# Mutating a minibinder against a Dyella carrier domain

The binder covers a patch of short helices and connecting loops on a carrier domain-containing protein from Dyella, where hydrophobic side chains lie among serines, asparagines and acidic residues. The 90-residue minibinder meets it with helices 1 and 4. All structures and outcomes here are computed, with nothing measured at the bench.

Target: MTTQGTIAKYWIQILKVDSVEPSDDFISLGGNSLSAVQVANRIADDLGVQLDIGEMFNTLEQVTAYCDQLIRERDAGAVPT

Starting binder: SVSKILSYLFELVFGRKGERMSASELKKRLKKMARIYRELGQSEDVIEEAERLGESEDLSADELRYRMALLFDEFLKFLARKRKEERARQ

Co-folded model of the target and the binder:
Amino acid sequence: MTTQGTIAKYWIQILKVDSVEPSDDFISLGGNSLSAVQVANRIADDLGVQLDIGEMFNTLEQVTAYCDQLIRERDAGAVPT
Amino acid sequence: SVSKILSYLFELVFGRKGERMSASELKKRLKKMARIYRELGQSEDVIEEAERLGESEDLSADELRYRMALLFDEFLKFLARKRKEERARQ
Repeated sequence: MTTQGTIAKYWIQILKVDSVEPSDDFISLGGNSLSAVQVANRIADDLGVQLDIGEMFNTLEQVTAYCDQLIRERDAGAVPT
Repeated sequence: SVSKILSYLFELVFGRKGERMSASELKKRLKKMARIYRELGQSEDVIEEAERLGESEDLSADELRYRMALLFDEFLKFLARKRKEERARQ
């Protein structure tokens, strides 16, 4: 499952909507501060990255790109110290 | 940018990870939030509520944080309206 598909699933489940398009905005779908935290917690639990909550208030495709960036940075920064 | 403002406002309301803020600190943040909302053109009712909470004496840190979250959600509604207006110009 793609990152976008995974996040869309969380949005559907938490926001209780039927479907999500890549251009759909989290706020326009009924997202708020509480639901943003709930989604971010799911992302942390399942994908292992801590999303800056302010970035949640964007379209699905924008949030996906940010999450992919965090995953790439985590993987590139995995350096022994 | 809008995402940077949202990240800043979210941090004002909820703090950094693991941070606990006193009621006194939260009141200072409410006043800062009100100033930002005024600069961005948020409704006067929302701005006045933030200012009133910043001057309150009887609310716990937990109650202030809850009410700040409601004010943050009011900013999300404001932002959604602005985004809808921008799309309508397309």

Each variant is built on the incumbent, the best design so far, and compared with it. Mutated residues always belong to the binder.

## Variant 1

Alanine goes in place of Leu6, which rests against target Phe57 from helix 1. The variant is predicted to underperform the incumbent and is dropped. No reliable pose emerges; alanine is probably too short to cover the ring.

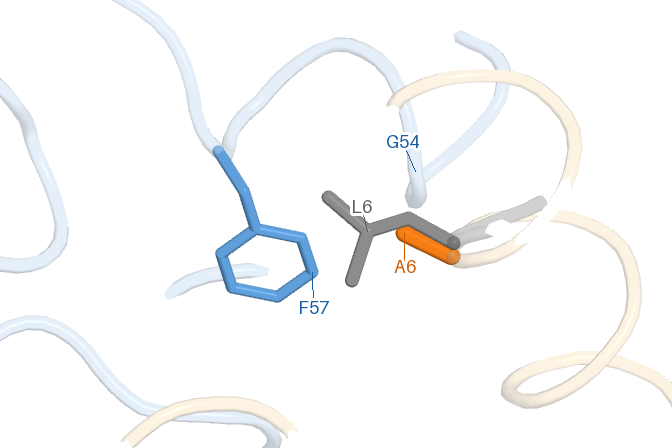
Alanine in place of Leu6 near target Gly54 and Phe57, with the old side chain gray, the new one orange and target residues blue. In every panel, a dashed line is a polar contact in that particular model; only those that persist from model to model count as bonds in the text.

## Variant 2

Helix 4 takes asparagine in place of Asp73, valine in place of Arg83 and asparagine in place of Arg87. Asp73 hydrogen-bonds to target Ser33, backbone included. Arg83 salt-bridges target Asp25 and hydrogen-bonds to Asn58 and the Phe57 backbone, while Arg87 grazes target Ser28.

With these introduced, predicted binding is greatly weakened, and the incumbent stays. The placement becomes uncertain. Losing charged anchors could explain it, though no single mutation can be blamed.

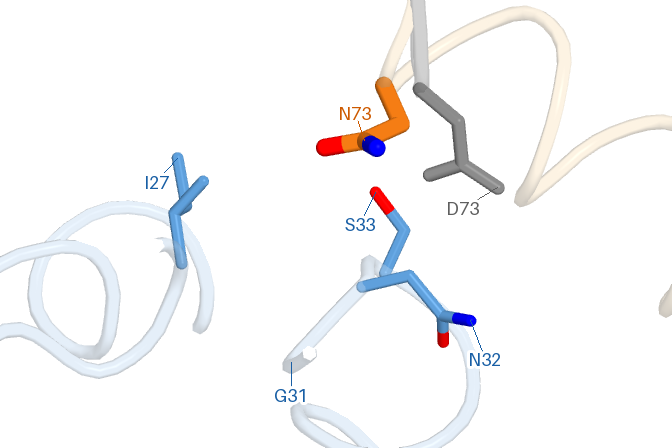
Asparagine in place of Asp73, with target Ile27, Asn32 and Ser33.

## Variant 3

Next is phenylalanine in place of Leu76, with isoleucine in place of Leu79. Leu76 nestles against target Ile27, Asn32 and Phe57; Leu79 only brushes Ile27.

Predicted binding goes down sharply, so neither is kept. There is no dependable pose, but a ring at 76 may crowd a space that leucine fills.

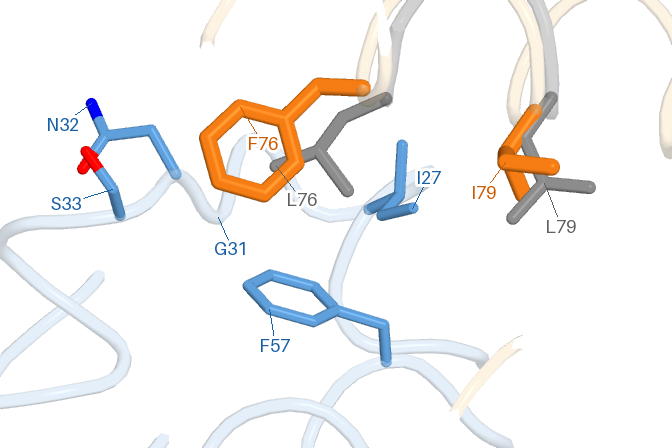
Phenylalanine in place of Leu76 and isoleucine in place of Leu79, near target Ile27, Asn32 and Phe57.

## Variant 4

This one has isoleucine in place of Val2 and valine in place of Ala69, neither of which holds a steady target contact.

It outperforms the incumbent in prediction, and both mutations carry forward. Val69 skims target Ser33 and Ile2 makes no lasting contact, which hardly explains the gain.

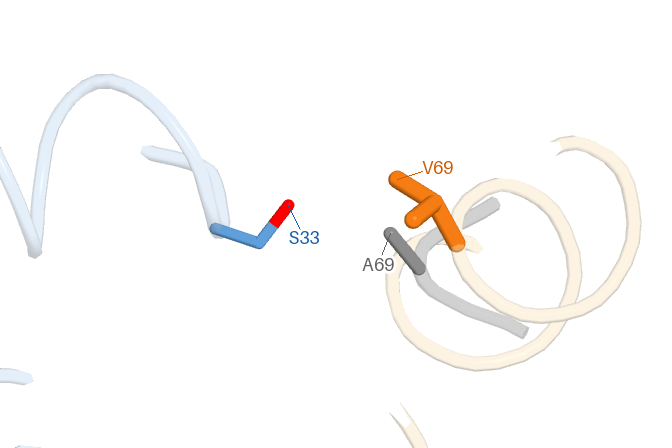
Valine in place of Ala69, beside target Ser33.

## Variant 5

Alanine returns in place of Val69, at the edge of target Ser33, while Ile2 remains.

With this reversal, modelled binding is weakened, so Val69 stays. Alanine skims Ser33 too. Valine therefore appears to contribute, perhaps through slightly fuller packing.

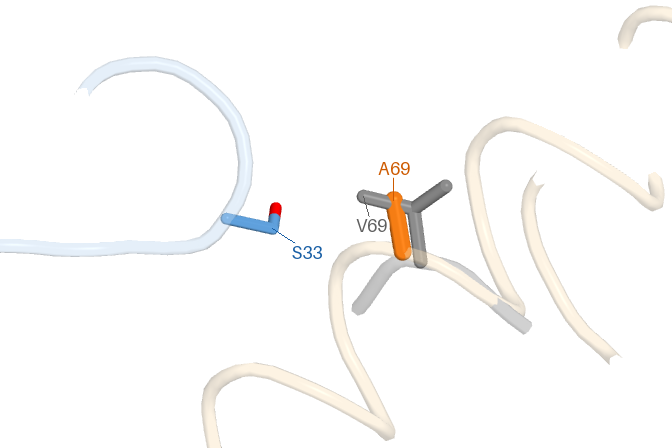
Alanine in place of Val69, beside target Ser33.

## Variant 6

The mutations are histidine in place of Phe10, valine in place of Ala50 and serine in place of Ala80. Phe10 lies against target Val37 and Ile53, Ala50 in helix 3 has no steady partner, and Ala80 touches target Ile27.

Predicted binding goes up substantially, and this becomes the incumbent. His10 retains Ile53 and hydrogen-bonds to the target's Ser33 backbone. Ser80 retains Ile27 and hydrogen-bonds to target Asp25 and Ser28. Val50 makes no steady contact, and nearby packing rearranges. Adding polar bonds while keeping some packing plausibly helps, but the credit is shared.

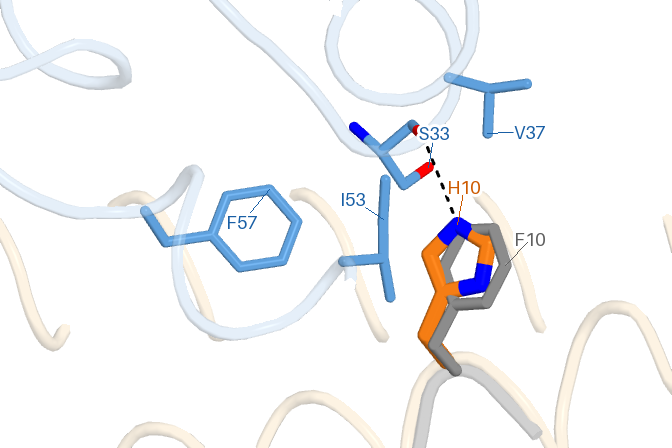
Histidine in place of Phe10, among target Ser33, Val37, Ile53 and Phe57.

## Variant 7

Arginine goes in place of both Ser3, now hydrogen-bonded to target Glu55, and Ser80, which sits against target Asp25, Ile27 and Ser28.

The variant is predicted to fall far short of the incumbent and is discarded. No convincing pose forms. Despite the nearby acids, arginine may be too bulky at either site.

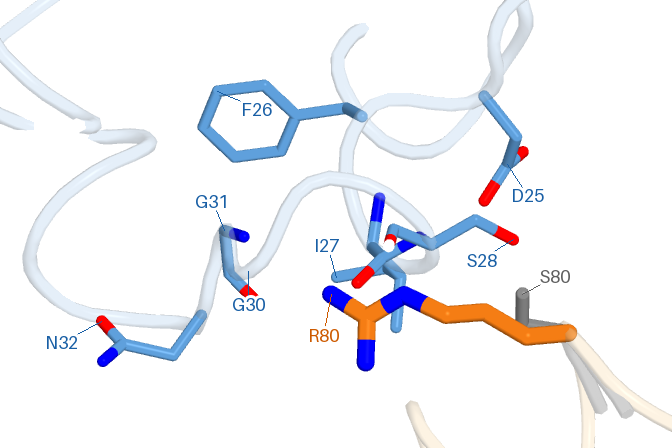
Arginine in place of Ser80, overlaid on the earlier pose near target Asp25, Ile27 and Ser28.

## Variant 8

Tyrosine goes in place of Phe14, whose ring contacts target Ser33 and Leu34 from helix 1.

With tyrosine introduced, predicted binding improves, and the mutation is kept. Tyr14 packs against Ser33 and hydrogen-bonds to it. That bond seems to outweigh losing the Leu34 contact, binder Ser7's bond to target Asp52 and binder Arg83's salt bridge.

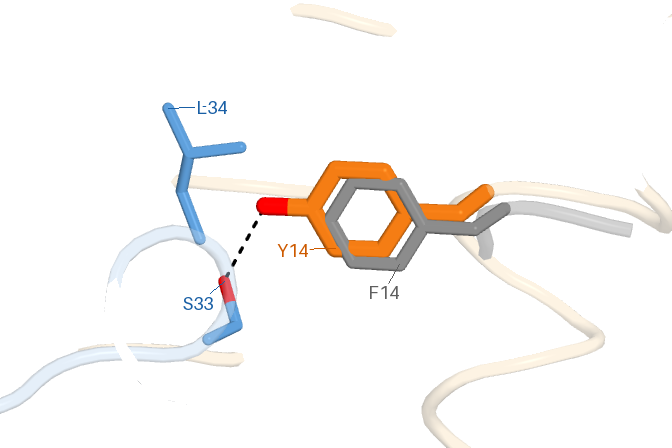
Tyrosine in place of Phe14, with target Ser33 and Leu34.

## Variant 9

This combines isoleucine in place of Leu6, phenylalanine in place of His10, alanine in place of Tyr14 and arginine in place of Ser80. On the target, Leu6 covers Phe57, His10 and Tyr14 bond to Ser33, and Ser80 bonds to Asp25 and Ser28.

Computed binding goes down steeply, and the incumbent stands. In a shifted pose, Ile6 still meets target Phe57 and Phe10 meets Ile53, but Ala14 loses contact. Arg80 lies along target Ile27, Ser28 and Gly30 without serine's hydrogen bonds. The combined loss of polar contacts is the likely cost.

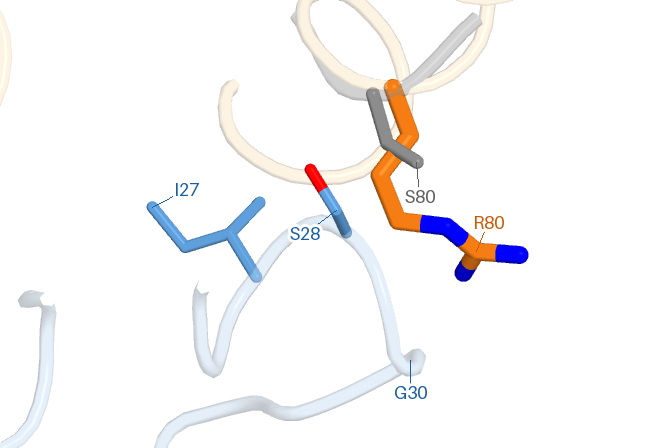
Arginine in place of Ser80 near target Ile27, Ser28 and Gly30, with the old binder overlaid on the new pose.

## Variant 10

Here we have aspartate in place of Ser3, isoleucine in place of Phe72 and arginine in place of Ser80. The originals contact target Glu55, Ser33 and the Asp25–Ser28 stretch, respectively.

The variant badly underperforms the incumbent in prediction and is set aside, with no trustworthy pose. Asp3 could repel Glu55, and Ile72 removes an aromatic face. Arg80 is a recurring suspect, though never tested alone.

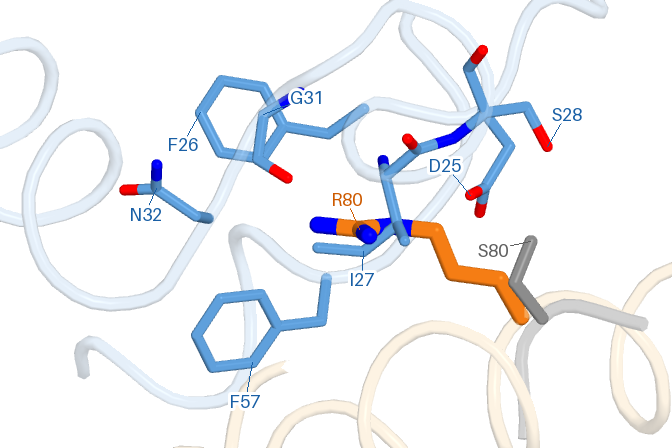
Arginine in place of Ser80, overlaid on the earlier pose near target Asp25, Ile27, Ser28 and Asn32.

## Variant 11

The changes are asparagine in place of Ser3, proline in place of loop residue Lys17, arginine in place of Glu48 in helix 3, and isoleucine in place of Leu79. Only Ser3 has a steady partner, target Glu55.

With these introduced, modelled binding improves, and all carry forward. Asn3 packs against target Gly54 and Glu55 and hydrogen-bonds to Asn58 and Tyr66. Its longer reach may explain the gain, although the others, still without steady contacts, could act through the fold. Ile79's presence here also points suspicion at Phe76 in variant 3.

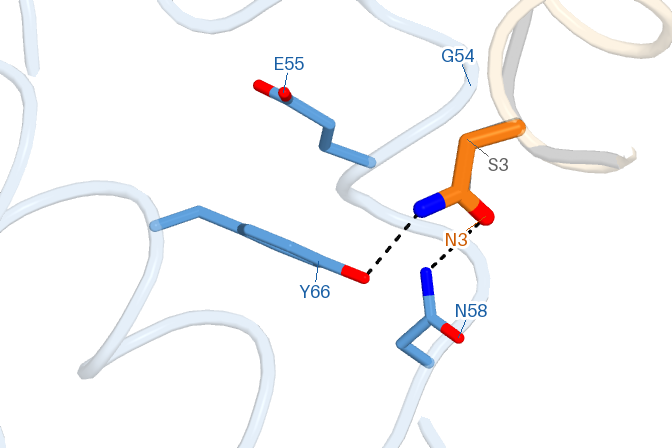
Asparagine in place of Ser3, with target Gly54, Glu55, Asn58 and Tyr66.

## Variant 12

Arginine goes in place of Lys84, which hydrogen-bonds to target Ser28 from helix 4.

Predicted binding stays about level, and lysine remains. Arg84 only brushes target Asp25 and Ser28, suggesting that the lysine's bond matters little.

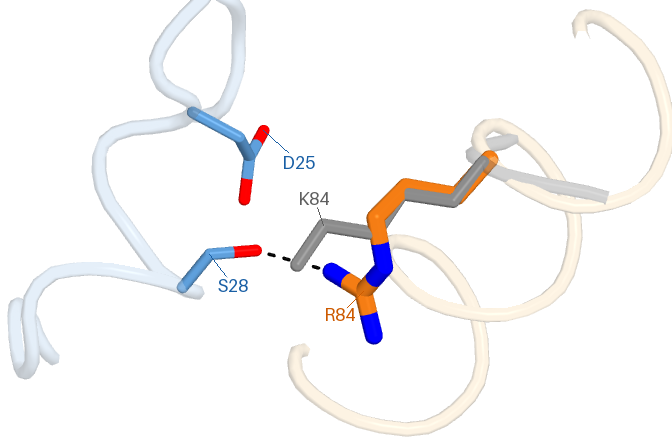
Arginine in place of Lys84, near target Asp25 and Ser28.

## Variant 13

This pairs alanine in place of Leu76 with tyrosine in place of Lys77. Both originals lean on target Ile27, and Leu76 also meets Ser33 and Phe57.

The variant is expected to trail the incumbent by a wide margin and is dropped. Its pose is unresolved. Alanine probably leaves a central hollow, though Tyr77 may also interfere.

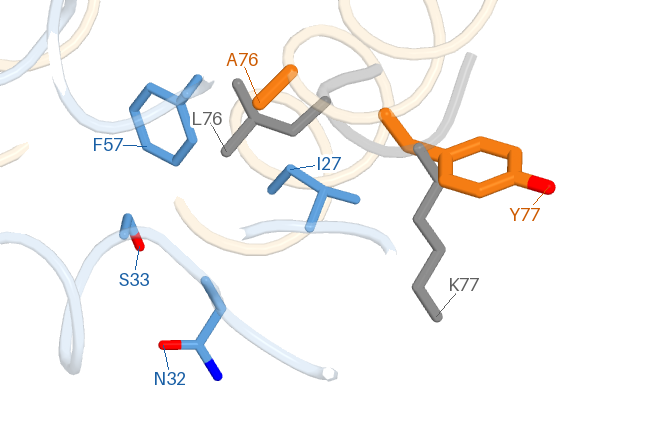
Alanine in place of Leu76 and tyrosine in place of Lys77, near target Ile27, Ser33 and Phe57.

## Variant 14

Isoleucine goes in place of His10, and histidine in place of Val69. His10 bonds to the target's Ser33 backbone and packs against Ser33 and Ile53; Val69 grazes Ser33.

With both introduced, predicted binding is severely weakened, so neither survives. No clear pose results. Isoleucine's side chain cannot hydrogen-bond, and His69 might crowd the Ser33 region.

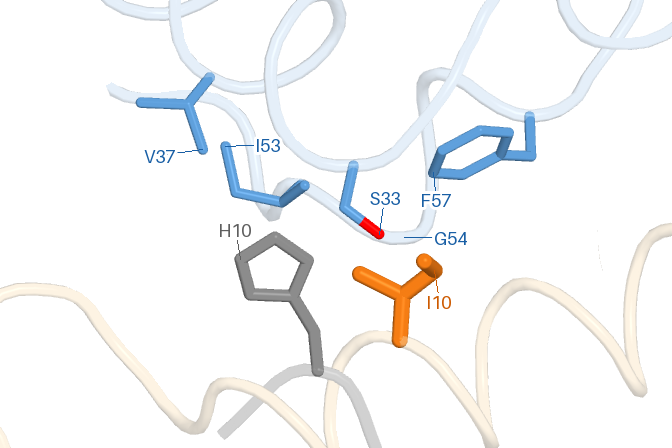
Isoleucine in place of His10, near target Ser33, Val37 and Ile53.

## Variant 15

Helix 4 receives glutamate in place of Asp73, valine in place of Lys77 and glutamine in place of Lys84. The originals engage target Ser33, Ile27 and Ser28, respectively.

Predicted binding goes down heavily, leaving the incumbent unchanged. Glu73 and Gln84 preserve their predecessors' hydrogen bonds, while Val77 scarcely reaches Ile27. However, binder His10 and Tyr14 both lose their bonds to target Ser33. The longer acid may disturb that shared network, though its effect is not isolated.

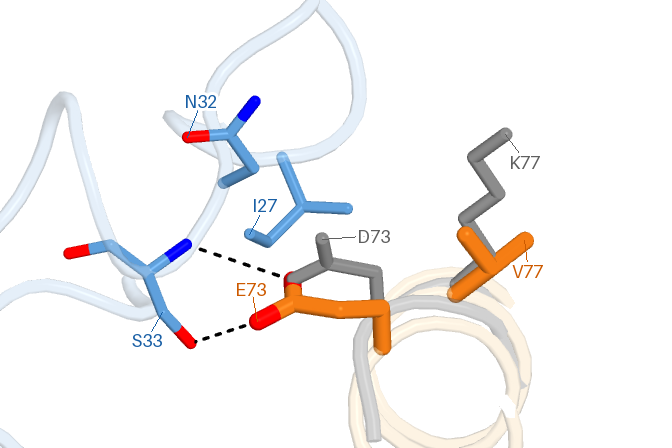
Glutamate in place of Asp73 and valine in place of Lys77, with target Ile27, Asn32 and Ser33.

## Variant 16

Alanine alone goes in place of Tyr14, which packs against and hydrogen-bonds to target Ser33.

The variant is predicted to underperform the incumbent, so tyrosine stays. Ala14 has no steady contact, and binder His10 also lets go of Ser33, suggesting that tyrosine supports its neighbor. Binder Asn3 trades its bond with target Tyr66 for one with Glu55.

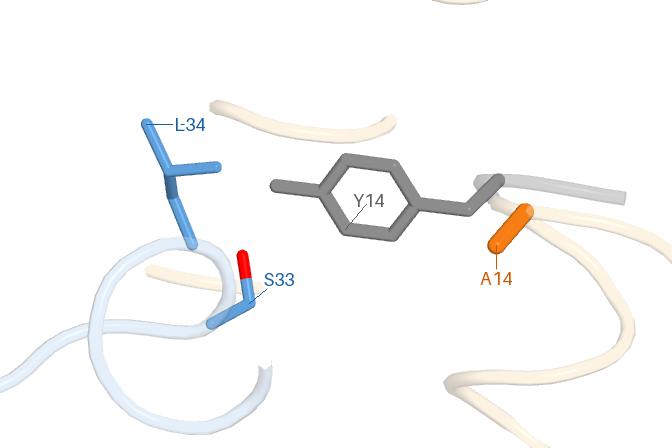
Alanine in place of Tyr14, near target Ser33 and Leu34.

## What this target wants

Variant 11 is the best design, with a confidently modelled interface and predicted binding far better than the start.

Final binder: SINKILSYLHELVYGRPGERMSASELKKRLKKMARIYRELGQSEDVIREVERLGESEDLSADELRYRMVLLFDEFLKFISRKRKEERARQ

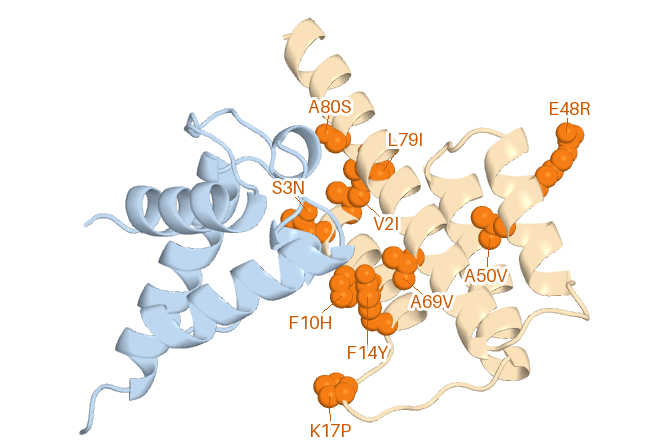
The final complex, with the target pale blue, the binder pale orange and side chains differing from the start as orange spheres.

The predictions favor surrounding target Ser33 with hydrogen-bonding partners: histidine at binder position 10, tyrosine at 14 and aspartate at 73, with Phe72 and Val69 alongside. They also favor medium-sized hydrophobic side chains, with binder Leu6 and Leu76 covering target Phe57, and Leu76 joining Lys77 on target Ile27.

At the edges, the preference is for compact polar residues: binder Ser80 facing target Asp25 and Ser28, and Asn3 reaching target Asn58 and Tyr66. Binder Arg83 bonds to target Asn58 and the Phe57 backbone, while position 84 accepts lysine or arginine.

Avoid alanine at binder positions 6, 14 and 69. On the weaker evidence of combined mutations, also avoid resizing Leu76, altering Asp73, making position 10 nonpolar, charging position 3 or putting arginine at 80.